# Side-chain replacements in a minibinder against a heme-degrading domain-containing protein

The target was a heme-degrading domain-containing protein from Microbacteriaceae, with the sequence: MFTLDDIDAQLDELQFETFDQEAAYALGTLAAEIVRERELALAVQIVIGDHIVYKAALGGVEEQTTSWLRRKSNVAKREKTASLAVRLREEAAGNELEINDEFAVSGGSFPLIVGGEIIGTITGSGEPDVVDHDVVTSALRSYLAN

The starting design was a 70-residue minibinder: SFLDRVEGMNREEVQALLDYVKAEYGSLNTEPYRQAVEALEFAIEAMEAGRGFPLRYVRRQLKRLVEAAQ

In silico complex, binder last:
Amino acid sequence: MFTLDDIDAQLDELQFETFDQEAAYALGTLAAEIVRERELALAVQIVIGDHIVYKAALGGVEEQTTSWLRRKSNVAKREKTASLAVRLREEAAGNELEINDEFAVSGGSFPLIVGGEIIGTITGSGEPDVVDHDVVTSALRSYLAN
Amino acid sequence: SFLDRVEGMNREEVQALLDYVKAEYGSLNTEPYRQAVEALEFAIEAMEAGRGFPLRYVRRQLKRLVEAAQ
């Protein structure tokens, strides 16, 4: 299971020197390959700011995931951390999870960090939130290892 | 088969299923095996924290494992 310390380590590890639309295509393609290999129903979206630079819907994932992709991404942007870390933090504090038209506190969105700055997110949605998180962080690790 | 019962299992039943899966399928350490074990572990951890976990996902991973072992 992912702890807050695990996610802090991921944030320190999974950073970029540069990130552009070609990198987004390569990263998104790696995430899509993981989704297919693991036979998941999951949509992947990459944004730079609010600009969608990659999106794929795989494994028969339902149309409703489009809203979740954006709302999870908004949490990660606002909180400047993985949306799973926000969910874990709020549960530990005994707070209700913020789920509304603009924000969904649920795992699956991870910030894209360049030079210490968050420039966008990679977001997965369609499976349990810990699974969504694992897919996007696995894709990040795979991309950065090459 | 246990696949039909997964979605109705409580924590103790999910733990017993995890133990069975490790004993029955663990020797080859395949990717479907590792994913099924992870799904069972996620479910147990959520249940222990008083949260729900979608046991349909666990059933899907177990089905993949059973089919891969044929």

The site combined an apolar patch on the target (Met1, Leu40, Pro128, Val130 and Val131) with charged residues including Arg38, Glu39, Glu91, Glu127 and Asp134. The binder met it with helix 3, helix 4 and the loop between them. All structures and binding effects described here were computed, and none was measured. Each candidate was built from, and compared with, the working design, meaning the best design up to that point.

## 1. p.Glu38His and p.Glu67Arg

Two replacements were made in the binder: p.Glu38His and p.Glu67Arg. The predicted outcome for binding was an improvement. In helix 3, Glu38 had sat near the like-charged target Asp134, which histidine only grazed. In helix 4, Glu67 had lacked a steady partner, whereas arginine formed a salt bridge with target Glu39. Target Arg38 also gained a salt bridge with binder Glu31 and a backbone hydrogen bond with binder Gln61. Better charge matching probably helped, though neither replacement was tested alone. Both were carried forward.

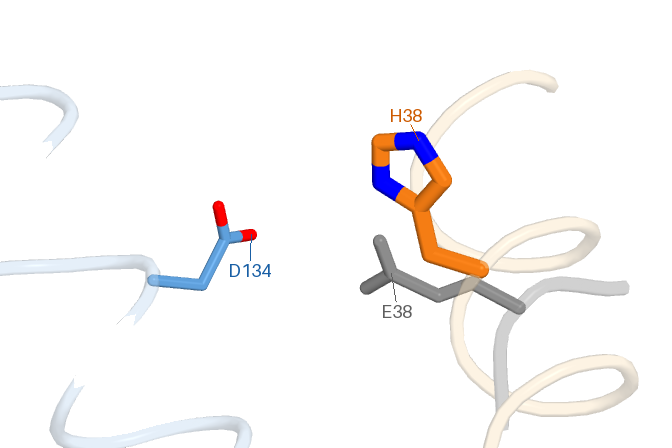
The p.Glu38His replacement beside target Asp134, with the old side chain gray, the new one orange and the target blue. In every panel, a dashed line is a polar contact in that particular model; the text counts only contacts that most of the models share.

## 2. p.Tyr57Arg and p.Arg64Pro

The variant with p.Tyr57Arg and p.Arg64Pro was predicted to bind far less tightly than the working design. It could not be placed reliably on the target. In helix 4, Tyr57 had rested against target Leu40, Glu127, Pro128 and Val131, while Arg64 had engaged target Glu37, Arg38 and Glu39. Lost contacts or distortion of the helix by proline could have been responsible.

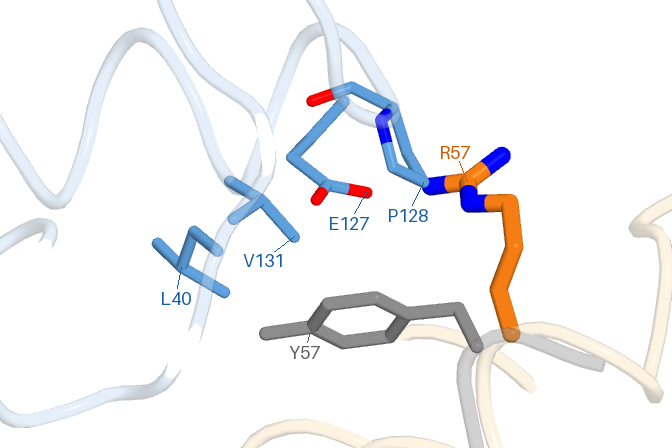
The p.Tyr57Arg replacement laid onto the earlier pose, with target Leu40, Glu127, Pro128 and Val131.

## 3. p.Arg51Glu

When it came to p.Arg51Glu, predicted binding got worse. Arg51, in the binder's connecting loop, had formed a salt bridge with target Glu91 despite lying near target Arg87. Glutamate instead put a negative charge beside Glu91, suggesting that pairing with this acid mattered more than avoiding Arg87.

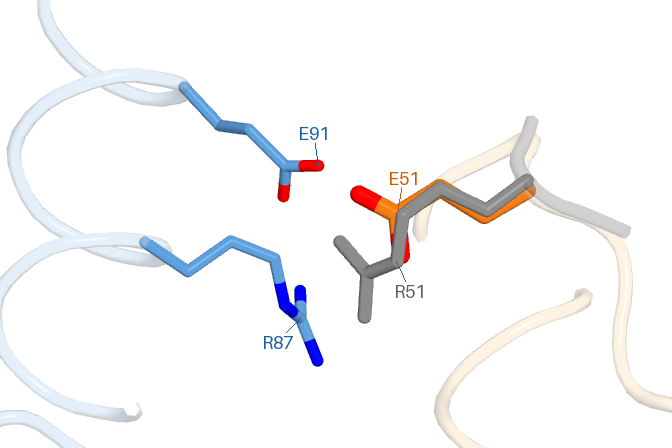
The p.Arg51Glu replacement with target Arg87 and Glu91.

## 4. p.Gln35Asp and p.Phe42Tyr

Against the target, p.Gln35Asp with p.Phe42Tyr made for a worse predicted binder. In helix 3, Gln35 had leaned on target Arg38, which the shorter aspartate hardly reached. Tyr42 kept phenylalanine's contacts with target Val130 and Val131 but lost target Phe2. Binder Glu31 and Gln61 also lost their bonds to Arg38, so the cost may have arisen at either site.

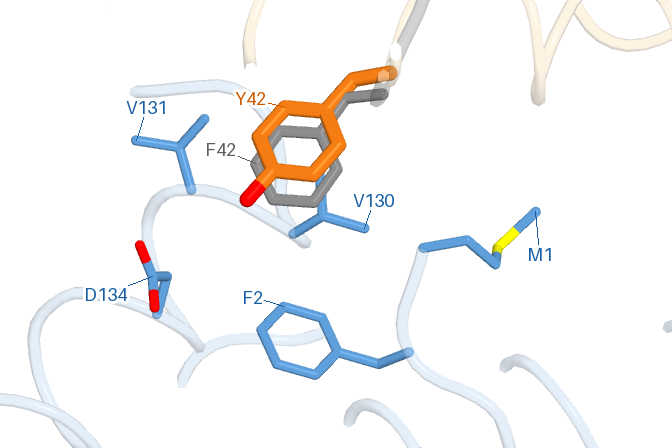
The p.Phe42Tyr replacement with target Met1, Phe2, Val130, Val131 and Asp134.

## 5. p.Phe53Ile

One replacement was made in the binder: p.Phe53Ile. The computed outcome for binding was a steep decline. Phe53, in the connecting loop, had lain against target Pro128, and the variant had no dependable binding position. Aromatic rings stack well on proline, and branched isoleucine, although hydrophobic, presumably could not supply that flat face.

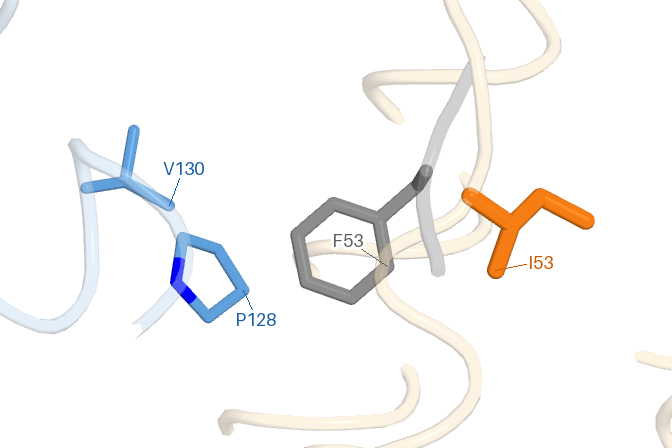
The p.Phe53Ile replacement laid onto the earlier pose, with target Pro128 and Val130.

## 6. p.Gln61Ile

The complex with the p.Gln61Ile variant was predicted to be much weaker than that with the working design. Its arrangement was uncertain. Gln61, in helix 4, had hydrogen-bonded to the backbone of target Arg38. Isoleucine's side chain cannot do so, and its branching may also have fitted poorly.

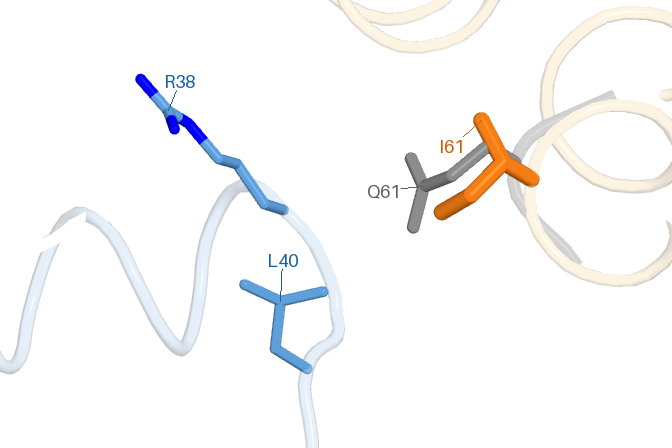
The p.Gln61Ile replacement with target Arg38 and Leu40.

## 7. p.Thr30Ser and p.Phe53Tyr

With p.Thr30Ser and p.Phe53Tyr, modelled binding got far worse. No trustworthy placement emerged. Of these two loop residues, Thr30 had made no lasting target contact, while Phe53 had covered target Pro128. Tyrosine's added hydroxyl may have been hard to accommodate, but an effect of Ser30 on the binder's fold could not be excluded.

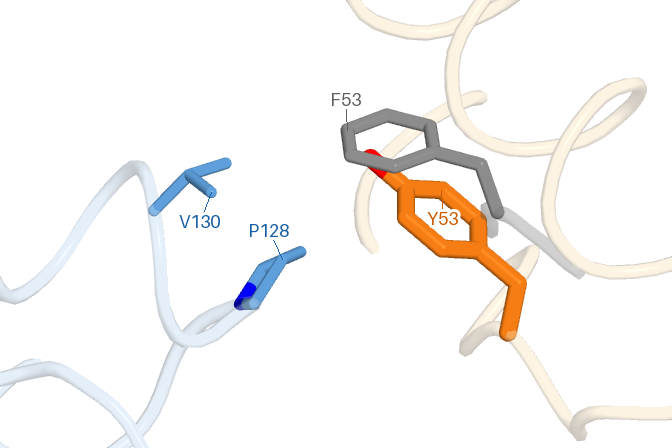
The p.Phe53Tyr replacement with target Pro128 and Val130.

## 8. p.Arg64Lys and p.Arg67Leu

Together, p.Arg64Lys and p.Arg67Leu made for a much poorer predicted binder. Its position on the target was unresolved. Both helix 4 arginines had formed salt bridges with target Glu39, and Arg64 had also touched target Arg38 and hydrogen-bonded to the backbone of target Glu37. Leucine removed a charge and lysine offered fewer hydrogen-bond donors, either of which could have weakened this network.

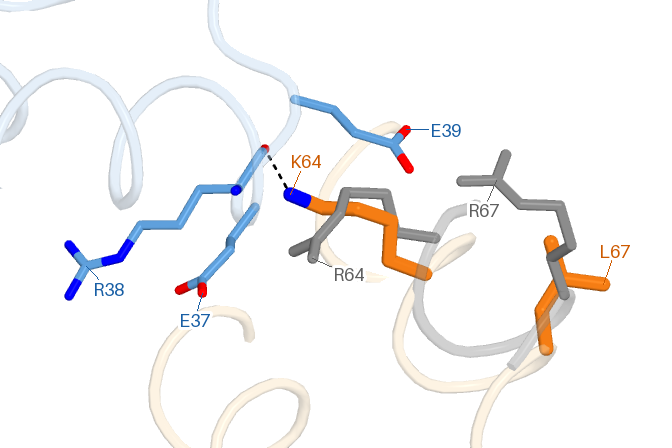
The p.Arg64Lys and p.Arg67Leu replacements with target Glu37, Arg38 and Glu39.

## 9. p.Glu45Met

The binder received p.Glu45Met, and the predicted outcome for binding was essentially no change. At this helix 3 position, both glutamate and methionine rested on target Met1, suggesting that glutamate's charge had added little. The replacement was not kept.

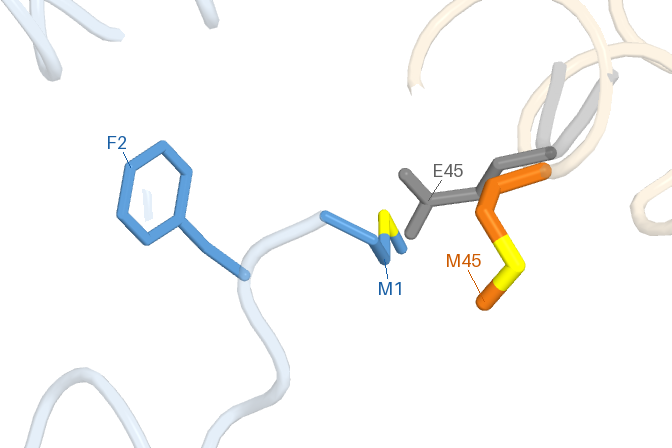
The p.Glu45Met replacement with target Met1 and Phe2.

## 10. p.Arg5Asn and p.Phe42Gln

The variant carrying p.Arg5Asn and p.Phe42Gln was expected to bind far less tightly than the working design. No reliable complex was obtained. Arg5, in helix 1, had lacked a stable target contact, whereas Phe42 had nestled against target Phe2, Val130 and Val131. A polar amide on that apolar patch was the likelier cause, although the replacements were not separated.

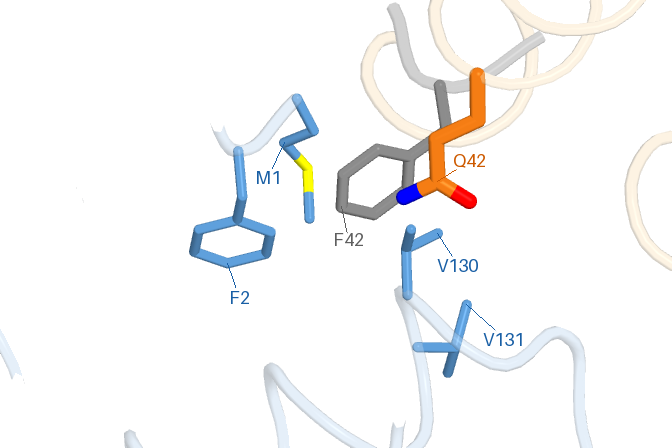
The p.Phe42Gln replacement with target Met1, Phe2, Val130 and Val131.

## 11. p.Pro54Tyr

In the case of p.Pro54Tyr, predicted binding got much worse. Pro54 had joined binder Phe53 in contacting target Pro128, and the variant had no well-defined placement. Proline may have held the connecting loop in shape, or tyrosine may have been too large for the space.

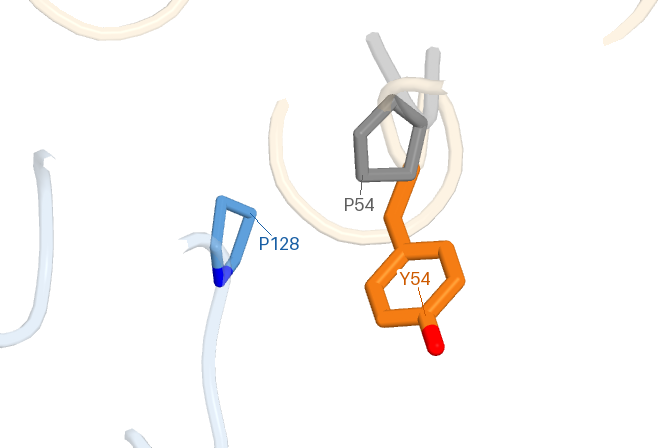
The p.Pro54Tyr replacement with target Pro128.

## 12. p.Glu31Trp and p.Arg60Asn

Against the target, p.Glu31Trp with p.Arg60Asn made for a far worse modelled binder. How it would sit remained unclear. Glu31, in helix 3, had paired with target Arg38, and Arg60, in helix 4, with target Glu127. Neither neutral substitute could form a salt bridge, but their separate costs were unknown.

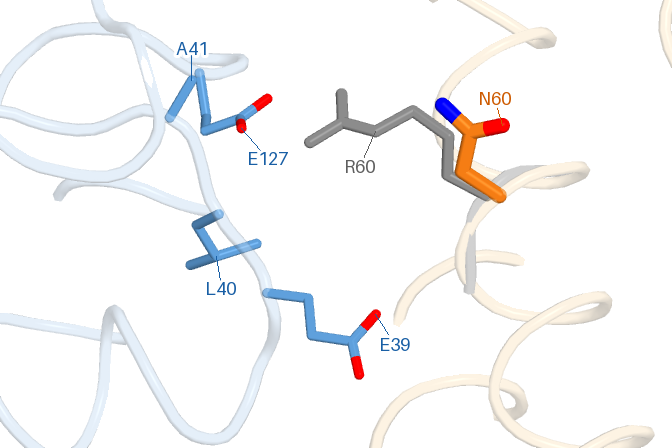
The p.Arg60Asn replacement laid onto the earlier pose, with target Glu39, Leu40, Ala41 and Glu127.

## 13. p.Ala49Glu and p.Arg67Ala

Two replacements were introduced: p.Ala49Glu and p.Arg67Ala. The predicted outcome for binding was a decline. Ala49, in helix 3, had made no steady contact, and glutamate there brought a like charge near target Glu91. Ala67 gave up the salt bridge with target Glu39, and binder Gln61 lost its hydrogen bond to target Arg38. Poorer charge matching at either position could explain the result.

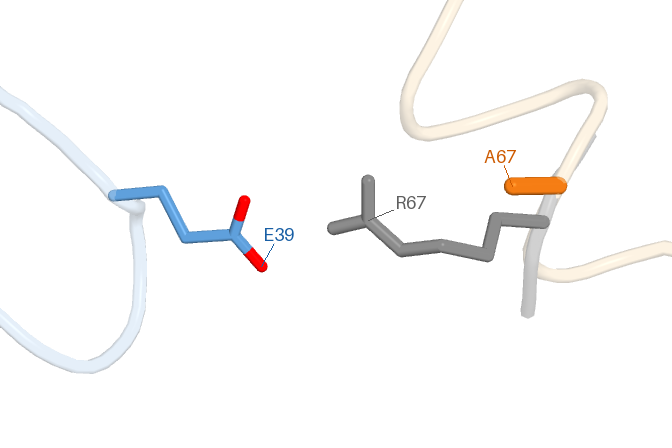
The p.Arg67Ala replacement with target Glu39.

## 14. p.Phe42Glu and p.Phe53Ser

The complex containing p.Phe42Glu and p.Phe53Ser was computed to be far weaker than that of the working design. Its geometry could not be established. The binder had lost the ring facing target Phe2, Val130 and Val131 along with the ring facing target Pro128, and smaller polar residues probably covered these apolar surfaces poorly.

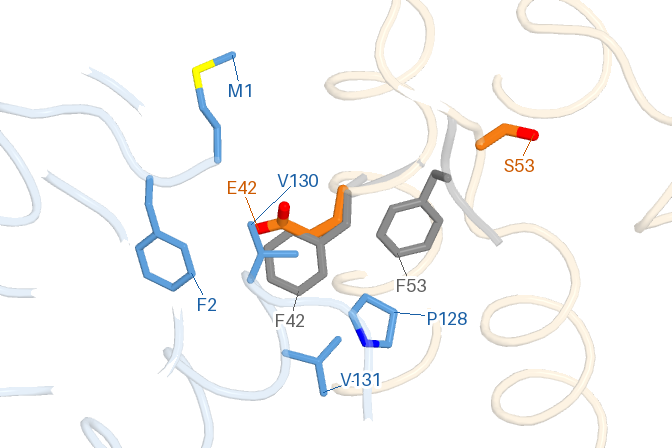
The p.Phe42Glu and p.Phe53Ser replacements laid onto the earlier pose, with target Met1, Phe2, Pro128, Val130 and Val131.

## 15. p.Phe42Glu

When it came to p.Phe42Glu alone, predicted binding got far worse. Glu42 touched target Met1 and Val130 and hydrogen-bonded to the Met1 backbone, but lost phenylalanine's contacts with target Phe2 and Val131. Binder Tyr57 also parted from target Leu40, and binder Gln61 lost its bond to target Arg38. The new hydrogen bond apparently could not offset lost packing and a charge in apolar surroundings.

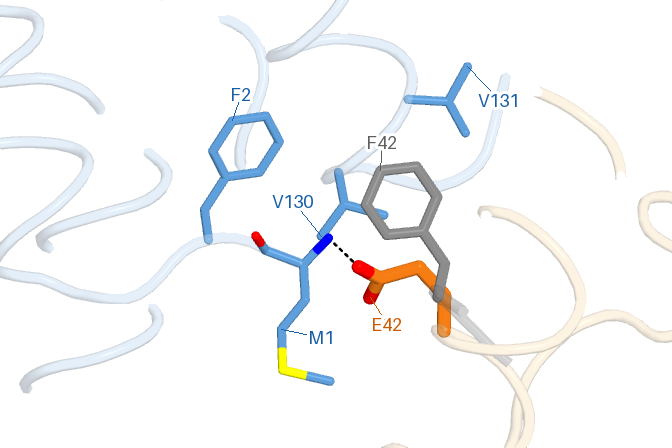
The p.Phe42Glu replacement with target Met1, Phe2, Val130 and Val131.

## 16. p.Glu45Asp

Against the target, p.Glu45Asp made for a better predicted binder. Aspartate kept the contact with target Met1 and added a hydrogen bond to its backbone, which Glu45 had made in the starting design but not in the working design. Since methionine had changed little here, the gain plausibly came from a shorter, less flexible side chain holding that bond. Asp45 was carried forward.

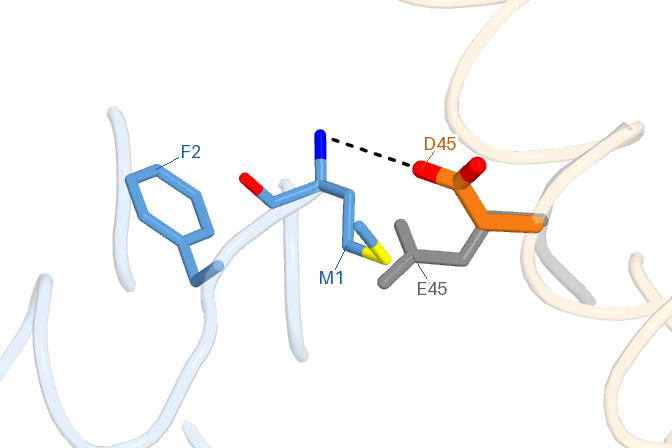
The p.Glu45Asp replacement with target Met1 and Phe2.

## 17. p.His38Gln

One replacement was made in the binder: p.His38Gln. The computed outcome for binding was an improvement. Histidine had only brushed target Asp134, whereas glutamine hydrogen-bonded to it. The flexible amide probably presented a donor to the carboxylate more readily than the ring had. Gln38 joined the working design.

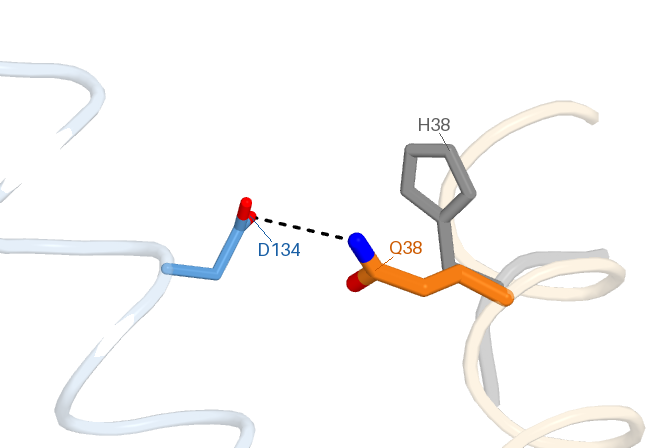
The p.His38Gln replacement with target Asp134.

## 18. p.Gln38Lys and p.Phe53Glu

The variant with p.Gln38Lys and p.Phe53Glu was predicted to bind much less tightly than the working design. It found no convincing position. Gln38 had bonded to target Asp134, and Phe53 had lain on target Pro128. Lysine could in principle pair with aspartate, so the lost ring was the stronger suspect, consistent with candidate 5, but Lys38 was never tested alone.

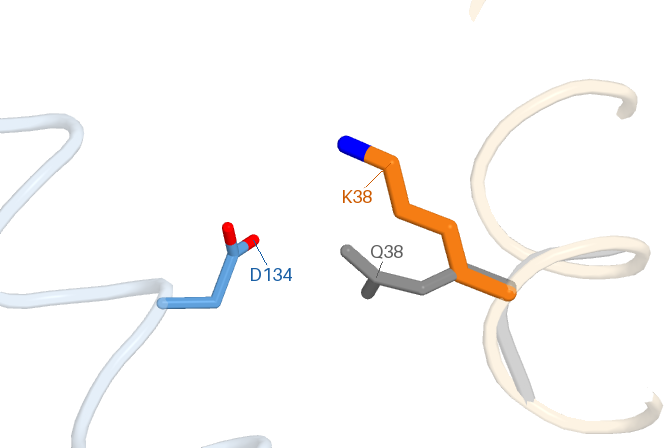
The p.Gln38Lys replacement laid onto the earlier pose, with target Asp134.

## 19. p.Tyr57Ser

With p.Tyr57Ser, modelled binding got far worse. The variant could not be positioned with any certainty. Tyr57 had spanned target Leu40, Glu127, Pro128 and Val131, and serine was presumably too small to cover that surface.

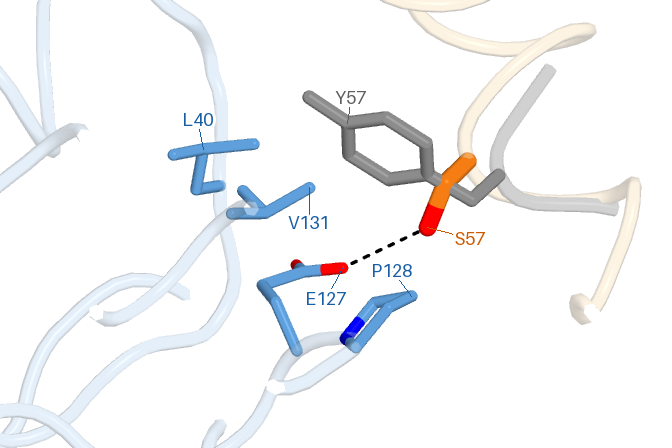
The p.Tyr57Ser replacement laid onto the earlier pose, with target Leu40, Glu127, Pro128 and Val131.

## The final design and the target's preferences

Candidate 17 was the best overall and was predicted to bind far better than the starting design, with a confidently modelled interface. It carried p.Glu38Gln, p.Glu45Asp and p.Glu67Arg, giving the sequence: SFLDRVEGMNREEVQALLDYVKAEYGSLNTEPYRQAVQALEFAIDAMEAGRGFPLRYVRRQLKRLVRAAQ

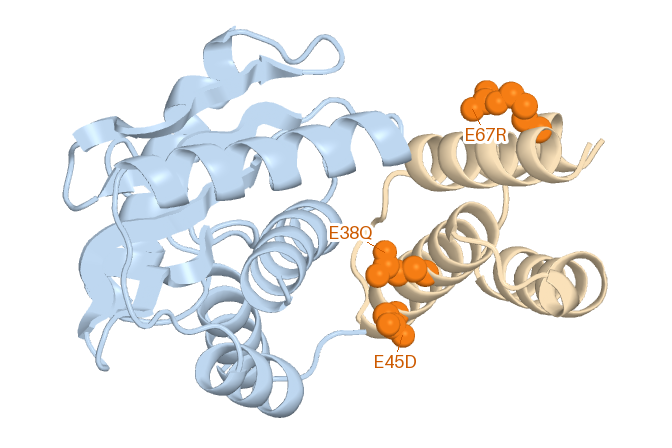
The final complex, with the target pale blue, the binder pale orange and side chains differing from the start as orange spheres.

The predictions favored an interface built on rings: binder Phe42 against target Phe2, Val130 and Val131, binder Phe53 and Pro54 against target Pro128, and binder Tyr57 across target Leu40, Glu127, Pro128 and Val131. Around these, they favored hydrogen bonds from glutamine at binder position 38 to target Asp134, aspartate at 45 to the target Met1 backbone, and glutamine at 61 to the target Arg38 backbone. Binder arginines at 51, 60 and 67 paired with target Glu91, Glu127 and Glu39, respectively, and another at 64 bonded to the target Glu37 backbone, although only Arg51 was tested alone.

The predictions disfavored shrinking the aromatic residues or making them more polar, placing acids near target Glu91 or Asp134, and introducing tyrosine at binder position 54 or isoleucine at 61. Even hydrophobic isoleucine was a poor predicted substitute for binder Phe53, suggesting that shape mattered as well as hydrophobicity.